The starting design, an antibody Fv, sat across helices and loops of the GST C-terminal domain of Arabidopsis thaliana glutathione S-transferase DHAR1. Its heavy chain (HC) made most of the contacts, with the light chain (LC) at one edge.

Target: YPDPPLKTPAEFASVGSNIFGTFGTFLKSKDSNDGSEHALLVELEALENHLKSHDGPFIAGERVSAVDLSLAPKLYHLQVALGHFKSWSVPESFPHVHNYMKTLFSLDSFEKTKTEEKYVISGWAPKVNP

Starting design: VH: EVQLVQSGAEVKKPGESLKISCKGSGYTSSYIIIGWVRQMPGKGLEWMGIILIRFSETRYSPSFQGQVTISADKSITTAYLQWSSLKASDTAMYYCARQQSYSTNSKIELWGQGTLVTVSS VL: DIVMTQTPLSSPVTLGQPASISCRSSQSLLHGDGNTYLSWLQQRPGQPPRLLIYEVSNRASGVPDRFSGSGAGTDFTLKISRVEAEDVGVYYCMQNLQDPKTFGGGTKVEIK

Computed backbone of the complex, before any changes:
Amino acid sequence: YPDPPLKTPAEFASVGSNIFGTFGTFLKSKDSNDGSEHALLVELEALENHLKSHDGPFIAGERVSAVDLSLAPKLYHLQVALGHFKSWSVPESFPHVHNYMKTLFSLDSFEKTKTEEKYVISGWAPKVNP
Amino acid sequence: EVQLVQSGAEVKKPGESLKISCKGSGYTSSYIIIGWVRQMPGKGLEWMGIILIRFSETRYSPSFQGQVTISADKSITTAYLQWSSLKASDTAMYYCARQQSYSTNSKIELWGQGTLVTVSS
Amino acid sequence: DIVMTQTPLSSPVTLGQPASISCRSSQSLLHGDGNTYLSWLQQRPGQPPRLLIYEVSNRASGVPDRFSGSGAGTDFTLKISRVEAEDVGVYYCMQNLQDPKTFGGGTKVEIK
């Protein structure tokens, strides 16, 4: 196990906690006027602002913690599934989110355990088109 | 209900700068995506690019990258198209249009009335 | 860039008769989501473009049912079952599968 403790300080434990839910709602949306894209962008902007205003590269500082390990697969699914089903990517005006994703996806433990993109796509396909 | 109202016609000389506007009304937020389309006299339509107003996030057609600047003022839900130095070949009708999404497969659903720009010596 | 080719360039039509406009794309407009991203626009004289048809065959709000779209892959058709005087104008196909959005060259429909 990593040292120091994997636990995230309580003040940061909820950072990015709404991203996966808003991602799923936007991914499944058939109505561009339902506000689902907007809701996801609000949550990504909040993550951008956290990363900009805190020393990194991780949510709580220089070391990976539980919140980062929770966000890594969620941001990976977001990137792959929105790219495929919505032709959508995180705006370039969120450079700290982009750098954070690059850092997370480059972790050796993530690289060795991540689902291949084709299986991410095939796993979401029934939920996008039920 | 959403409407797009563009600034009035412009008559300019080569080398002058110009900034034309497209104001949205009836929106409930600044999460609005406005594109620009050129129609040269007697010609078809050319997509120039888009802006997501809230973040001033732009995407340009390669043909227009570096030729124009797309910008926004989110406080008044307005997109702009500007030239630093007009050429006679910039003479055209310029339409703004709303895209439904930041996605690259988004449709164009609503068009402004157009702004005629005439550049002649 | 996806090239869009329209035919004919001009379609003079007797009032009340059908008109048919063809559009061909340089590559398939089928998206990974299962939809095909081909639109038709109408531009009446002196007016801005107006969305008529999206995703091949869906009529936009307020578009009369005499307008219909069909096609798949790279070959698409707009039909006007009975041309009325108000249908005079230029019709464009447009792909919105990817950026840059690209348009056909236009087809002028006019009453002869």

All structures and outcomes here were computed, and none was confirmed by experiment. Numbering is sequential along each chain.

On one target helix, HC Y31 lay against H38, L41 and V42, while HC R54 formed a salt bridge with E45. CDR-H2 also reached target P91 to F94, CDR-H3 spanned from target S32 and E37 to the loop around S87, and CDR-L1 met target F85, S87 and N129.

Round 1 tried HC Q100E in CDR-H3: a probable wash, so the start remained the running best. Both side chains rested on target S32 and hydrogen-bonded to it, apparently regardless of charge.

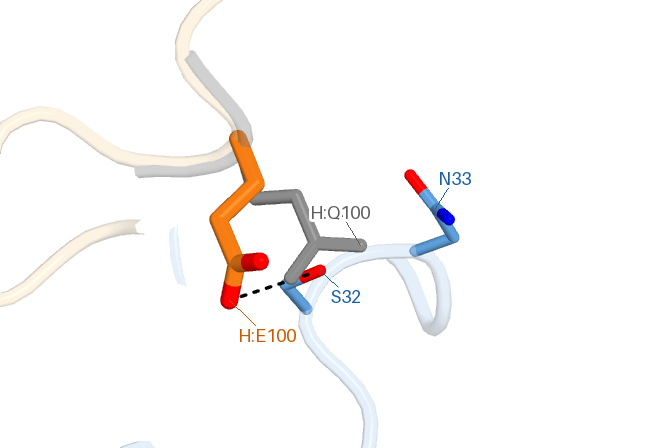
HC Q100E is shown beside target S32 and N33, with the old side chain gray, the new one orange and target residues blue. Dashes in these pictures mark polar contacts in a single prediction; the text counts only contacts that most of the models share.

Round 2's variant, carrying HC F55H, HC Q100H and LC H31P, was predicted to fall far below the running best. The swaps replaced the phenyl ring against target E45 and F94, the partner of target S32, and a histidine bonded to target S87. No reliable pose emerged, so blame could not be apportioned.

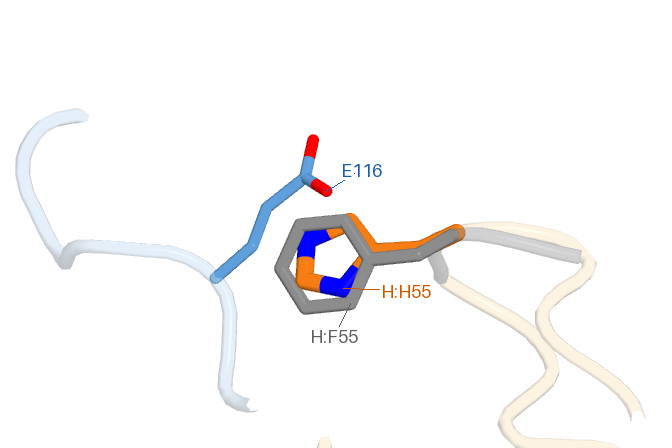
HC F55H is shown with target E116, the old binder overlaid on the new pose.

In round 3, the complex bearing HC L52G, F55K and S103Y was likely far looser than the running best's. HC L52 had only grazed target L41, but HC F55 had supplied aromatic packing and HC S103 a hydrogen bond to the target K86 backbone. The new placement was too uncertain to interpret.

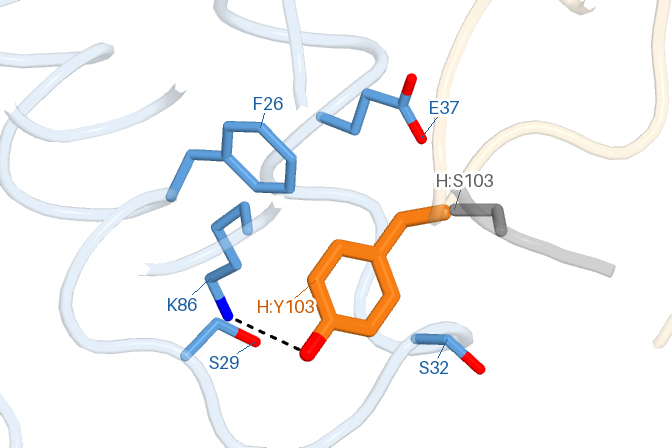
HC S103Y is shown with target F26, S29, S32, E37 and K86, the old binder overlaid on the new pose.

After HC E57K, S101H and S103Y in round 4, predicted binding deteriorated sharply, again without a trustworthy pose. HC E57 had hydrogen-bonded to the backbone of target E92 and S93, and HC S101 to target E37. Lysine cannot accept bonds from backbone amides, and rings may not fit where serines did, so any of these swaps could have contributed.

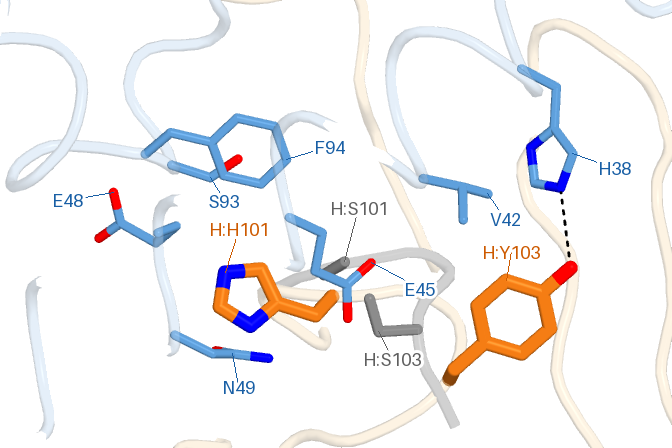
HC S101H and S103Y are shown with target H38, V42, E45, E48, N49, S93 and F94, the old binder overlaid on the new pose.

Round 5 tried LC H31L in CDR-L1: probably no change. Histidine had touched target F85 and bonded to S87, whereas leucine leaned on target K86 and S87. HC T104 gained a hydrogen bond to target S87, perhaps offsetting losses here and at HC Q100 and N105.

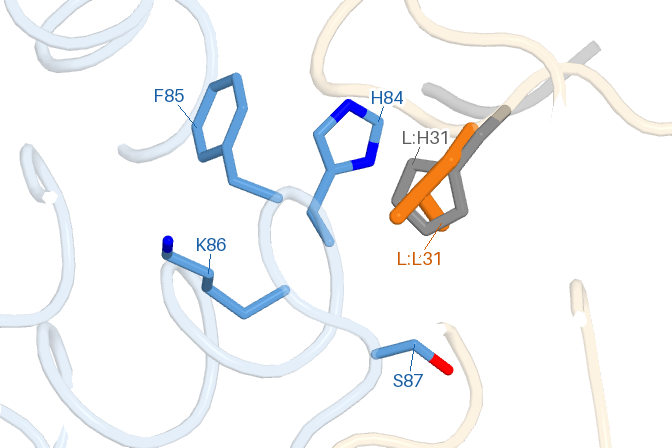
LC H31L is shown beside target H84, F85, K86 and S87.

Round 6's variant, with HC E57D, HC Q100E and LC G32S, outperformed the running best in predicted binding and replaced it. The shorter aspartate kept the hydrogen bonds to target E92 and S93, and HC E100 still held target S32. Where glycine had hardly reached, LC S32 bonded to the target H84 backbone. That bond plausibly helped, though the swap was never tested alone.

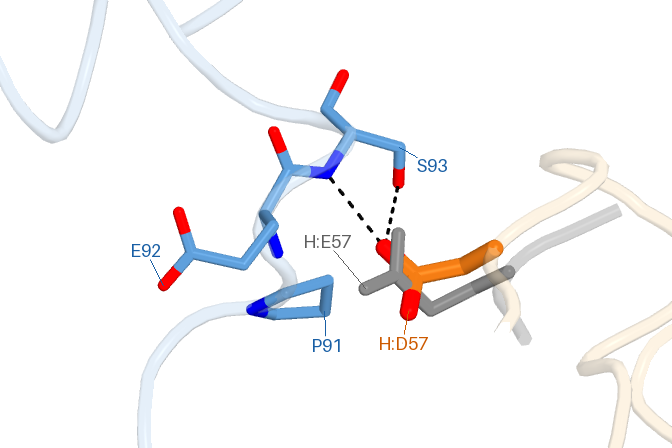
HC E57D is shown beside target P91, E92 and S93.

In round 7, the complex bearing HC S30T, HC Y31T and LC A60F was likely tighter, and this design became the running best. In CDR-H1, HC T31 gave up tyrosine's broad packing and a hydrogen bond to target E45, and both threonines merely brushed the surface. However, HC R54 now lay against target H38 and HC F55 against target L41, suggesting that removing the ring let CDR-H2 settle onto the helix. LC position 60 made no lasting contact either way.

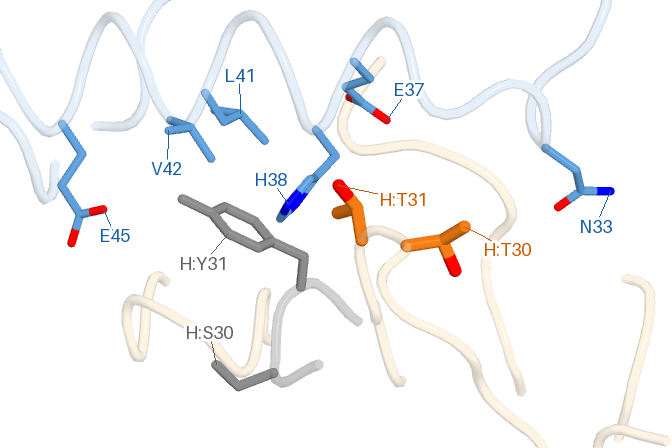
HC Y31T and S30T are shown with target N33, E37, H38, L41, V42 and E45.

After HC I108L in round 8, predicted binding improved slightly, and the swap was carried forward. Neither residue at this CDR-H3 position consistently touched the target, so the contacts did not explain the gain.

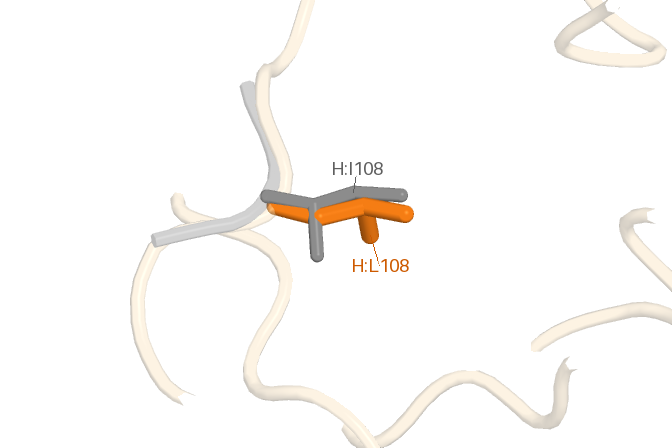
HC I108L is shown with no target residue near enough to draw.

Round 9 tried HC S103Y alone: a probable large impairment. Serine had bonded to the target K86 backbone, and with tyrosine the binder could not be placed reliably. The ring was presumably too bulky for so close an approach. This swap could have sufficed to sink rounds 3 and 4, though that did not clear its companions.

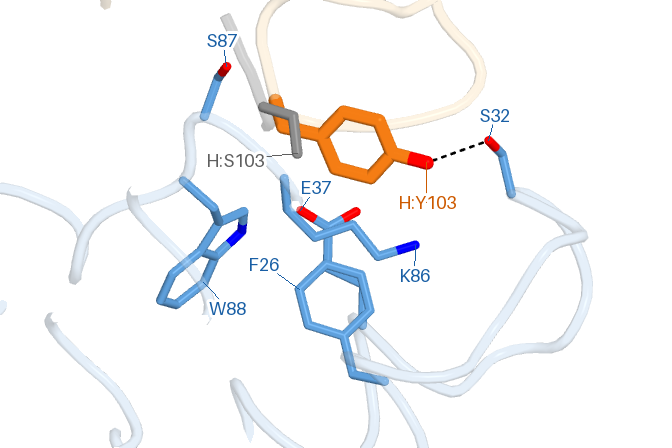
HC S103Y is shown among target F26, S32, E37, K86, S87 and W88.

Round 10's variant, carrying HC S101N, HC N105S and LC H31N, was predicted to underperform the running best by a wide margin. HC N101 lost serine's hydrogen bond to target E37, and HC S105 only skimmed target S87, where asparagine had packed. LC N31 kept the bond to target S87, making the CDR-H3 swaps the likelier causes.

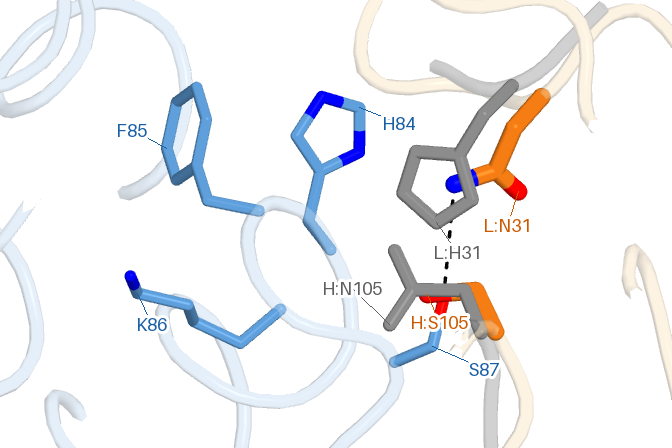
LC H31N and HC N105S are shown beside target H84, F85, K86 and S87.

In round 11, the complex bearing HC R54Y was likely no different from the running best's, and arginine stayed. Tyrosine still lay against target H38 but forfeited the salt bridge to E45. New contacts nearby, including HC L52 on target L41, may have compensated.

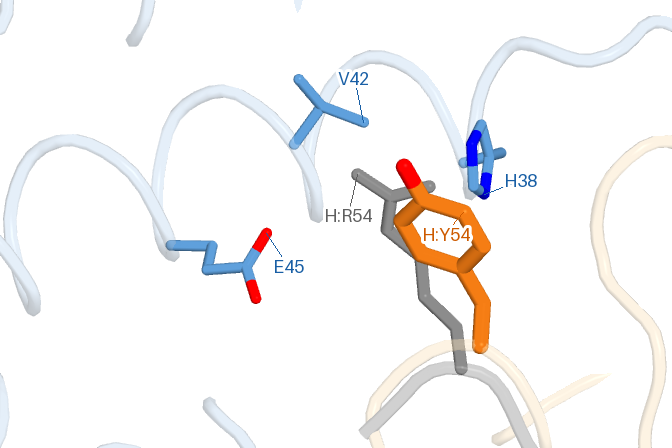
HC R54Y is shown beside target H38, V42 and E45.

After HC E100Q, LC H31S and LC S32G in round 12, predicted binding deteriorated. CDR-L1 lost its hydrogen bonds to target S87 and the H84 backbone. Since HC Q100 still engaged target S32 and had matched glutamate in round 1, the LC losses seemed the better explanation.

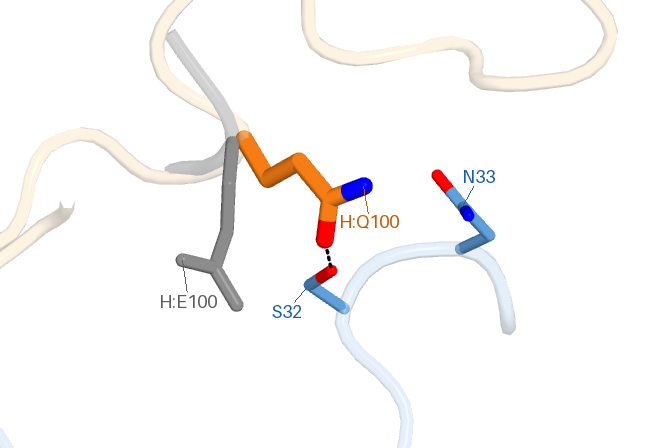
HC E100Q is shown beside target S32 and N33.

Round 13 tried HC T31Y: a probable impairment. In the running best, threonine bonded to the target H38 backbone. Tyrosine regained its contacts with target H38, L41, V42 and E45, but HC F55 came off target L41, HC D57 came off target P91, and HC T104 lost a bond to the target S87 backbone. As round 7 had suggested, the ring seemed to pack at the expense of other loops.

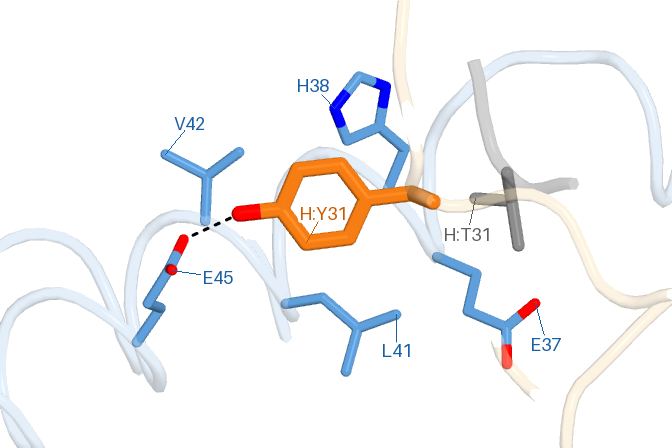
HC T31Y is shown with target E37, H38, L41, V42 and E45.

Round 14's variant, with HC T104A, LC D33N and LC F60Y, matched the running best in predicted binding and was not kept. Alanine lost the hydroxyl's bond to target S87 but preserved the main-chain one. LC N33 bonded to the backbone of target F85, which aspartate had only grazed, possibly balancing that loss. LC Y60 stayed off the interface.

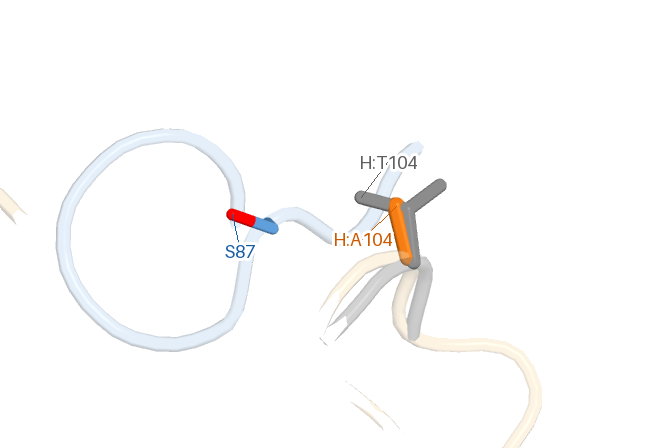
HC T104A is shown beside target S87.

The best design overall came from round 8 and was predicted to bind far better than the start. It carried HC S30T, Y31T, E57D, Q100E and I108L, with LC G32S and A60F.

Final design: VH: EVQLVQSGAEVKKPGESLKISCKGSGYTSTTIIIGWVRQMPGKGLEWMGIILIRFSDTRYSPSFQGQVTISADKSITTAYLQWSSLKASDTAMYYCARQESYSTNSKLELWGQGTLVTVSS VL: DIVMTQTPLSSPVTLGQPASISCRSSQSLLHSDGNTYLSWLQQRPGQPPRLLIYEVSNRFSGVPDRFSGSGAGTDFTLKISRVEAEDVGVYYCMQNLQDPKTFGGGTKVEIK

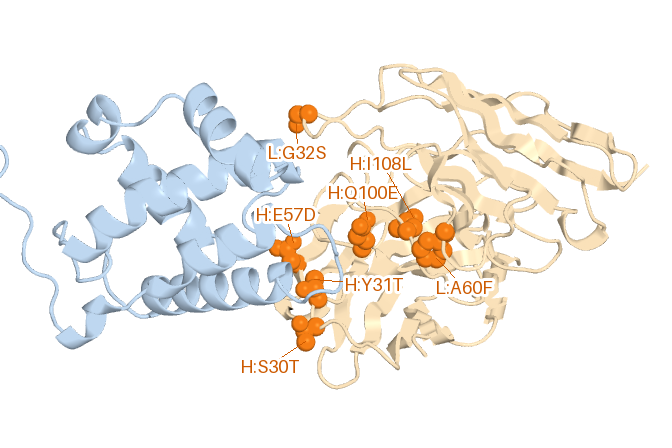
The final complex is shown with the target pale blue, the binder pale orange and side chains differing from the start as orange spheres.

Against this target, the predictions favored compact polar side chains that hydrogen-bond at close range, often to backbone: threonine at HC 31 for target H38, serines at HC 101 and 103 for target E37 and K86, a carboxylate at HC 57 for target E92 and S93, and serine at LC 32 for target H84. Of these, only HC 31 and 103 were tested singly. Aromatic packing came from HC F55 on target L41 and F94, and from the never-varied HC Y102 on target W88 and P91.

There was predicted latitude for tyrosine at HC 54, glutamine or glutamate at HC 100, and leucine at LC 31. The predictions argued against tyrosine at HC 31 and especially HC 103, and against combinations that replaced HC F55 or S101 or stripped CDR-L1 of its hydrogen bonds.